# Nanobody mutations at an arginine of a KTSC domain

An arginine sits in a loop of this target, a KTSC domain-containing protein from Hyphomicrobiales, beside a patch of aromatic and aliphatic side chains. The binder is a 123-residue nanobody, numbered sequentially along its chain. All structures and effects described here are computed, and none is measured.

Target: MHMKPVKSSMISQVGYDAAKKVLHVHFPSGAQYEYHEVEPETHLALISAKSIGQHFIKHVRGVFKHRQIEATK

Starting nanobody: QVQLVESGGGLAKPGGSLRLSCVATGTISSNRNSGWYRQAPGKDRELVAEIWSDGNLLYADSVKGRFTISRDDAKNAVYLQMSDLKSEDTAVYYCNILVQLDGRRRYDNIDYWGQGTRVTVSS

Predicted complex (target, then binder):
Amino acid sequence: MHMKPVKSSMISQVGYDAAKKVLHVHFPSGAQYEYHEVEPETHLALISAKSIGQHFIKHVRGVFKHRQIEATK
Amino acid sequence: QVQLVESGGGLAKPGGSLRLSCVATGTISSNRNSGWYRQAPGKDRELVAEIWSDGNLLYADSVKGRFTISRDDAKNAVYLQMSDLKSEDTAVYYCNILVQLDGRRRYDNIDYWGQGTRVTVSS
Repeated sequence: MHMKPVKSSMISQVGYDAAKKVLHVHFPSGAQYEYHEVEPETHLALISAKSIGQHFIKHVRGVFKHRQIEATK
Repeated sequence: QVQLVESGGGLAKPGGSLRLSCVATGTISSNRNSGWYRQAPGKDRELVAEIWSDGNLLYADSVKGRFTISRDDAKNAVYLQMSDLKSEDTAVYYCNILVQLDGRRRYDNIDYWGQGTRVTVSS
């Protein structure tokens, strides 16, 4: 799975692990999140959206359960 | 119950500034995202800016570099400093707090919304 830069002020990179159905999202701040149980169709819709950031807010953030990678909670 | 009280909207000239404030009443989980949305006539509501519980900041492309979101956790407040205002910033601005509750496969979210405050930018 490779992280790819995206054109968005909200998120900097997106990666997708289709075997595990995990969407990886990196933010300009350096924060890193995993989103779980993300179907391939959802990943495709996100990276193909006219506004990747607005699509992320509407369809990903707050919908799929997530884990922050950097700090233990 | 939780209620959001917004203030700071109004009329501005292009290049001007406004500061929006939103104060929440009641008890809200610290695991929350706070932000501002806007809706112009005939358009879909869009996120303007959001601050997450861990401090992560998100800005729409159209406002990055001009708007700044901040918060005061002691006052349960979130602010939007708007600078270099443009006519396309004209909209009703809504404060939003999103509380994420654990569900089976997805989050069961609670969204709290303010009543909206109008911002008009015209020469």

The arginine is target R61, initially surrounded by binder Y37, E50, W52 and L98. CDR2 and nearby framework cover target M10, F27 and I57, while CDR3 follows the target from G62 to H66. Each step mutates the template, the best design so far, and is compared with it. Mutated positions always belong to the binder.

## Step 1: W52M + Q100N

CDR2 residue W52 lies against target F27, Y33, F56 and R61, and CDR3 residue Q100 against target G62. With these mutations, predicted affinity falls sharply. No reliable pose emerges. Methionine probably cannot replace the broad indole face, though Q100N may share the blame.

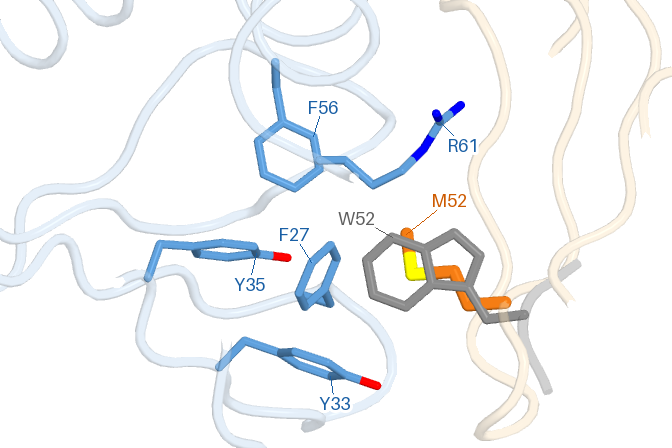
W52M near target F27, Y33, F56 and R61, with the old side chain gray, the new one orange and target residues blue. Here and below, any dashes link polar atoms that lie close in one sampled model; the text counts only contacts that most of the models share.

## Step 2: N33Y

Binder N33, in CDR1, only grazes target R61. The prediction marks this mutation as strongly affinity-reducing. The complex becomes uncertain, so contacts offer no explanation; this template may not accommodate the ring.

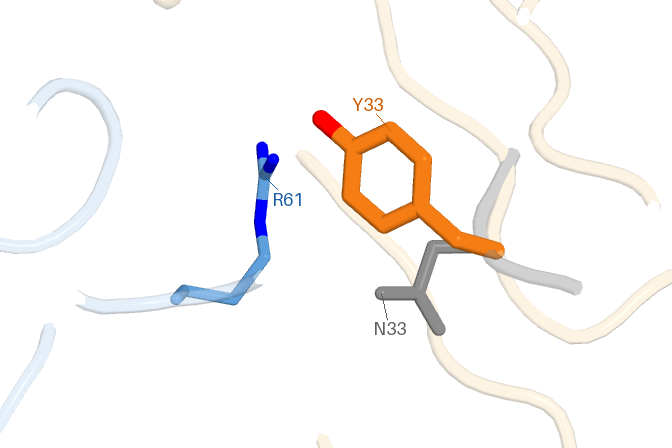
N33Y beside target R61.

## Step 3: N56D + L98A

N56 in CDR2 hydrogen-bonds to target S29, and L98 in CDR3 rests on target R61. The variant is predicted to underperform the template badly. Its placement is unresolved, and either the added charge or the reduced cover over the arginine could be responsible.

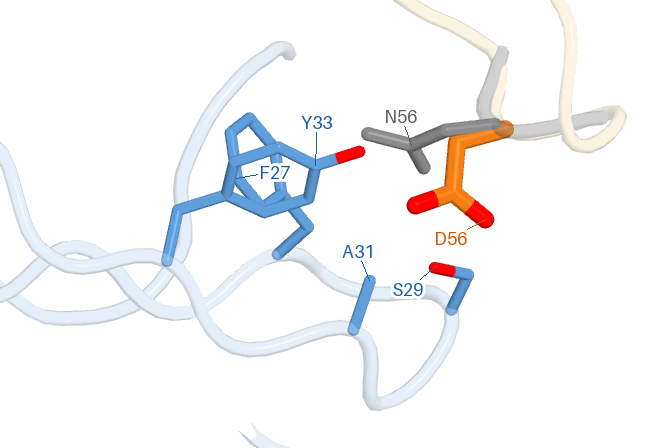
N56D near target F27, S29, A31 and Y33.

## Step 4: N56L + R104G

N56 bonds to target S29, while R104 in CDR3 reaches target K65 through its backbone. Predicted affinity is higher, and this becomes the template. L56 trades the hydrogen bond for contact with target F27, G104 keeps the backbone bond, and binder R106 gains one to the backbone of target E37, although a few other contacts lapse. Removing a positive charge near a lysine may help, as may the new nonpolar contact.

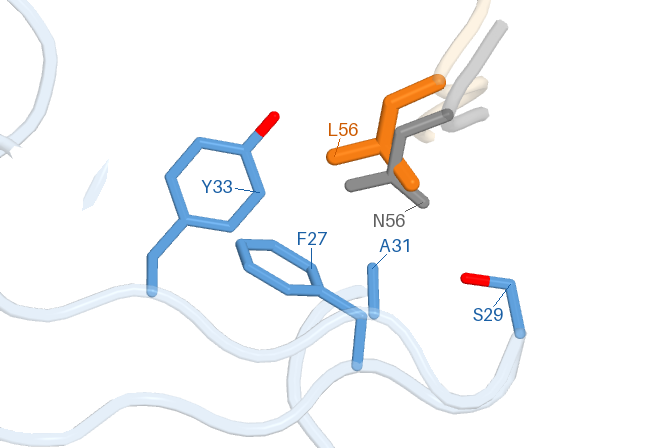
N56L near target F27, S29, A31 and Y33.

## Step 5: W52L + D54M + R105L

W52 spans the target's aromatic patch, D54 in CDR2 hydrogen-bonds to target Y33, and R105 in CDR3 forms a salt bridge with target E37. The computed effect on binding is negative. L52 keeps target Y33 and R61 but loses F27 and F56, while M54 and L105 merely lean on target Q68 and E37. Backbone bonds to target S9 also disappear. Nonpolar contact seems a poor exchange for the ring and the polar pairings.

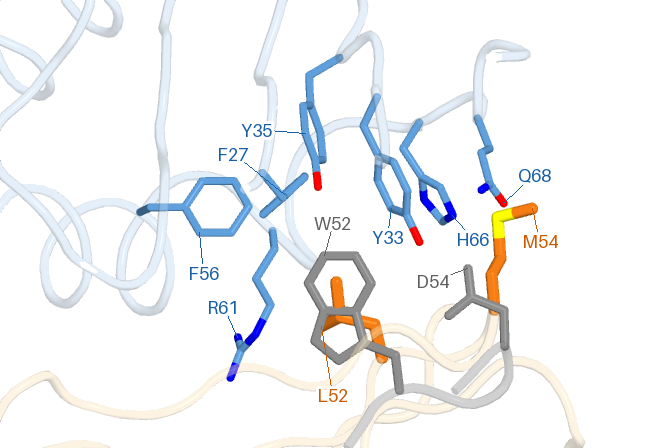
W52L and D54M among target F27, Y33, F56, R61 and Q68.

## Step 6: Y59T + L98W + D102I

The backbone of Y59 in CDR2 bonds to target S9, L98 touches target R61, and D102 in CDR3 pairs with target K65. The modelled interaction is greatly weakened. No dependable pose results; crowding by tryptophan and the loss of a charge pair are both plausible causes.

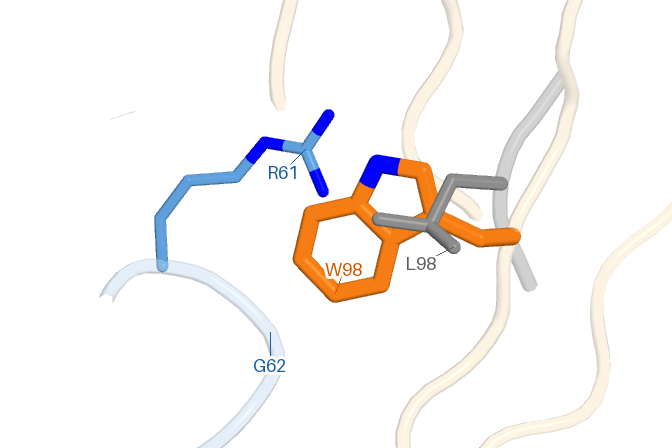
L98W beside target R61 and G62.

## Step 7: L58P + G104A + R105Q

L58 in CDR2 covers target M10 and F27, G104 bonds to target K65, and R105 pairs with target E37. Predicted affinity drops steeply, leaving the binding mode unclear. Proline may distort the CDR2 strand, and glutamine cannot form the salt bridge.

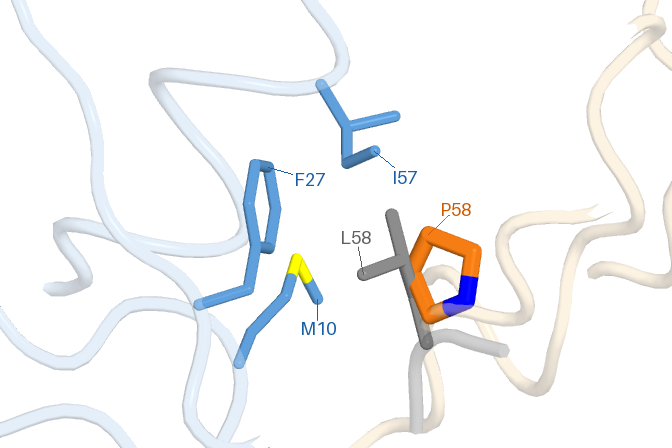
L58P near target M10, F27 and I57.

## Step 8: L56N + Y107G

L56 touches target F27. Y107 in CDR3 lies along target G62, F64, K65 and H66, hydrogen-bonding to H66 and the V63 backbone. The pair is predicted to enhance affinity and is carried forward. Restored N56 regains target S29 while still touching F27, and G107 makes no lasting contact. Binder Y37 now reaches target I57, and D54 bonds to target Q68. Glycine may let CDR3 settle differently, but its share cannot be separated from the reversion.

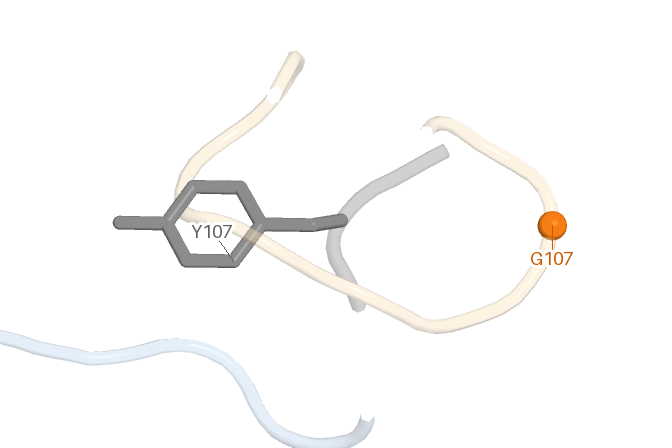
Y107G, with no target residue near enough to be drawn.

## Step 9: Y59L + R106Y + N109S

Y59 bonds to target S9. In CDR3, R106 rests on target V63 and pairs with its backbone, and N109 bonds to the backbone of target G62. In the prediction, this variant falls far short of the template. L59 retains its backbone bond, but Y106 and S109 only brush the target loop, suggesting that CDR3 has lost its hold there.

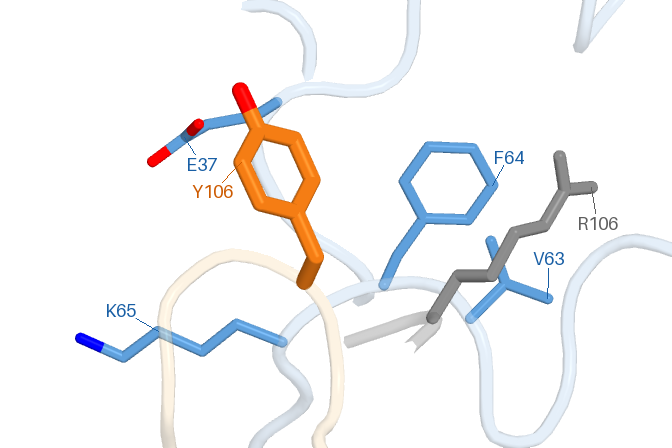
R106Y near target E37, V63, F64 and K65.

## Step 10: D54S + Q100K + D102E

D54 hydrogen-bonds to target Y33 and Q68, Q100 skims target R61, G62 and H66, and D102 skims target K65. Affinity is expected to be much lower. The pose is uncertain; serine may be too short for the aspartate's partners, and lysine brings positive charge toward a basic loop.

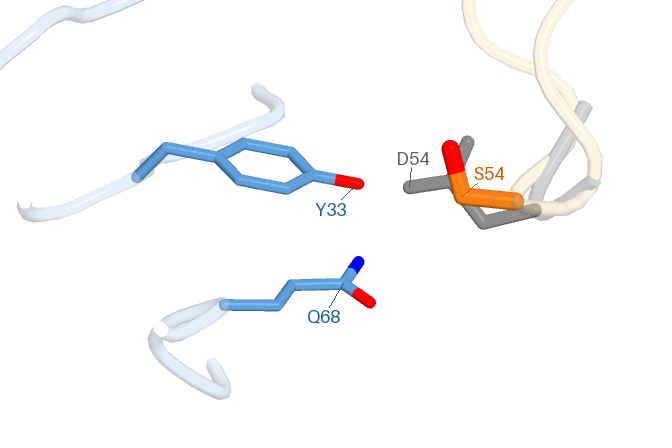
D54S beside target Y33 and Q68.

## Step 11: N33Y + E50L

Binder N33 is at the fringe of target R61, with which E50 in CDR2 forms a salt bridge. The predicted effect is strongly negative. No trustworthy complex forms. Leucine would leave the arginine without its countercharge, although N33Y has also fared badly alone.

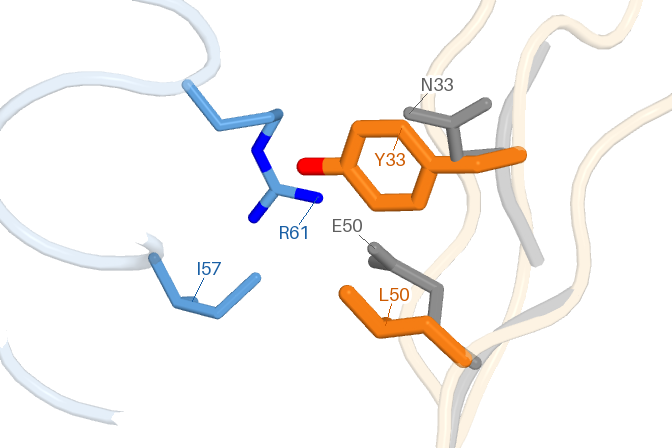
E50L and N33Y near target I57 and R61.

## Step 12: N33S + D54N + L98I

N33 and L98 flank target R61, and D54 bonds to target Y33 and Q68. The computed interaction is much weaker. These mutations are chemically mild, and without a reliable pose the cause remains open.

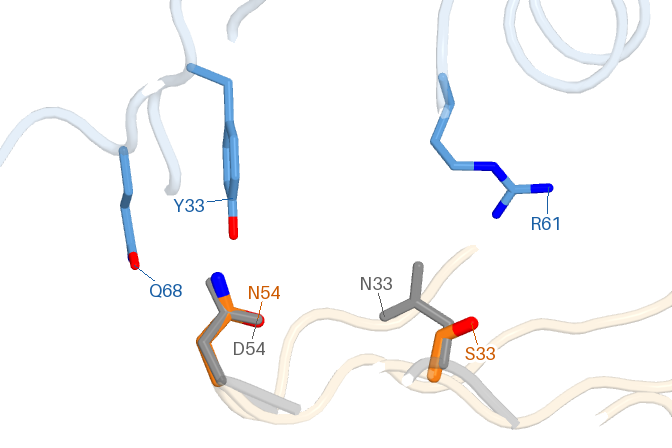
D54N and N33S near target Y33, R61 and Q68.

## Step 13: L58Q + L98D

L58 sits on target M10, F27 and I57, and L98 on target R61. Modelled affinity falls a long way, with no settled pose. Both mutations put polar groups where leucine supplies nonpolar contact, and an extra acid near the arginine evidently does not rescue the pair.

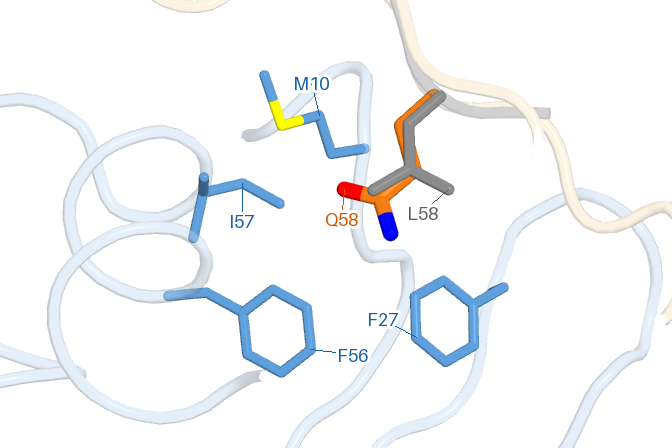
L58Q among target M10, F27, F56 and I57.

## Step 14: Q100L

Q100 makes only glancing contact with target R61, G62 and H66. The mutation is predicted to enhance affinity and enters the template. L100 likewise just brushes G62 and H66, and binder K64 gains contact with target S9. The gain belongs to this mutation, but the contacts do little to explain it.

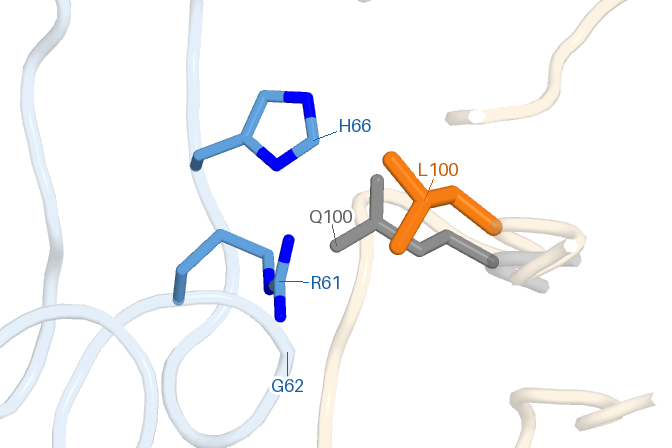
Q100L near target R61, G62 and H66.

## Step 15: N33Y + V99R + I110T

Binder N33 grazes target R61, while V99 and I110 in CDR3 have no persistent target contact. The variant is predicted to outperform the template and replaces it. Binder Y33 now lies against R61 as L98 withdraws, and R99 and T110 remain out of contact. Aromatic rings suit a guanidinium group, but given the earlier N33Y results, any benefit probably depends on the altered CDR3.

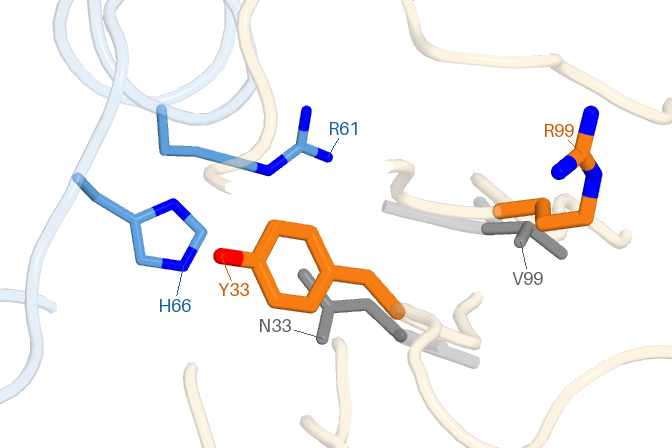
N33Y and V99R near target R61 and H66.

## Step 16: W52M + G103E + R105S

W52 covers the aromatic patch and target R61, G103 in CDR3 bonds to target H66 through its backbone, and R105 pairs with target E37 and touches K65. Predicted affinity is far lower, and the pose is unreliable. Losing the indole again is a likely contributor, but both CDR3 mutations also alter contact points.

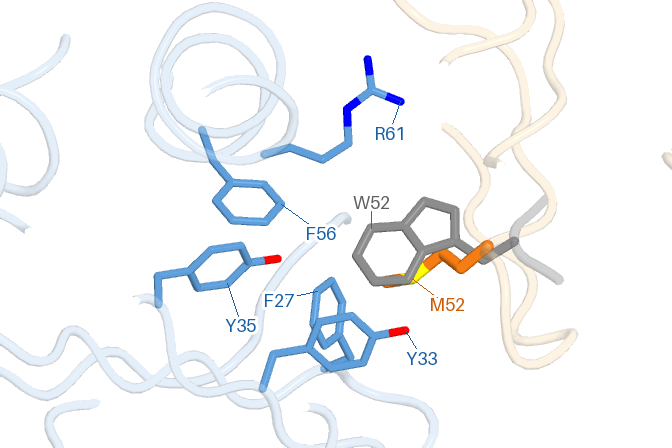
W52M near target F27, Y33, F56 and R61.

## Step 17: E50F + L98M

E50 holds the salt bridge to target R61, while L98 now only skirts R61 and G62. The computed effect is heavily negative, with no credible pose. As with E50L, a nonpolar replacement probably leaves the arginine's charge unmatched.

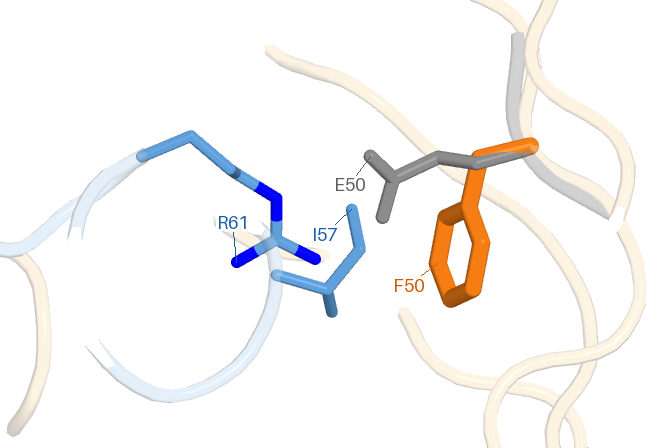
E50F beside target I57 and R61.

## Step 18: D54N + G104V

D54 bonds to target Y33 and Q68, and G104 lightly touches target G62, V63, F64 and H66. The predicted interaction is weakened. N54 keeps its hydrogen bonds and V104 meets target F64 and K65, but backbone bonds from binder G103 to target H66 and binder R106 to target V63 vanish. Binder R105 also approaches the like-charged target R61. Valine may be reshaping the loop, though the lost charge at position 54 could matter too.

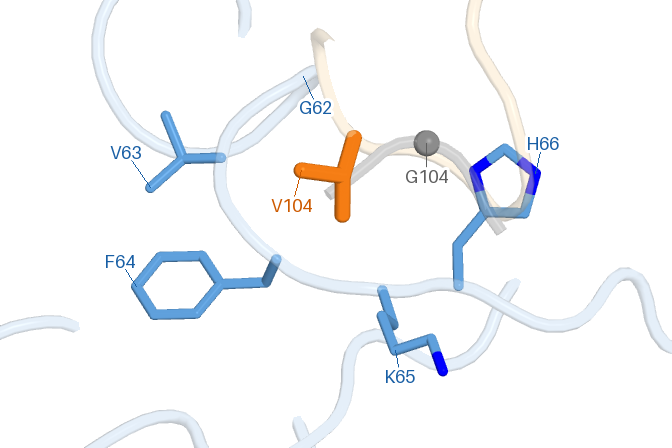
G104V beside target G62, V63, F64, K65 and H66.

## The final design and what the target favors

The best design comes from step 15 and carries N33Y + V99R + Q100L + R104G + Y107G + I110T. It is predicted to bind far better than the start, with a confidently modelled interface.

Final nanobody: QVQLVESGGGLAKPGGSLRLSCVATGTISSNRYSGWYRQAPGKDRELVAEIWSDGNLLYADSVKGRFTISRDDAKNAVYLQMSDLKSEDTAVYYCNILRLLDGGRRGDNTDYWGQGTRVTVSS

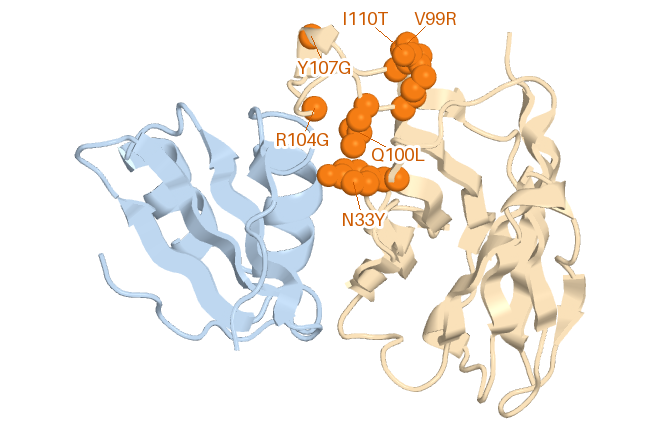
The final complex, with the target pale blue, the binder pale orange and side chains that differ from the start as orange spheres.

The predictions favor enclosing target R61 with an acid at binder position 50 and aromatic side chains at 37 and 52, joined by tyrosine at 33 only in the final CDR3 context. Binder W52, L47 and L58 supply the broad ring and aliphatic surface for target M10, F27, F56 and I57. At the edges, binder D54 bonds to target Y33 and Q68, binder N56 to target S29, and binder D61 and the Y59 backbone to target S9.

Along target G62 to H66, the favored CDR3 has glycines at 103, 104 and 107 and leucine at 100. It binds largely through backbone hydrogen bonds, supported by binder N109 and by binder R105 paired with target E37.

The predictions argue against shrinking W52, making position 50 nonpolar, putting proline or a polar residue at 58, enlarging G104, or replacing D54, L98 or R105. Each of these was tried only alongside other mutations, so the individual warnings remain inferences.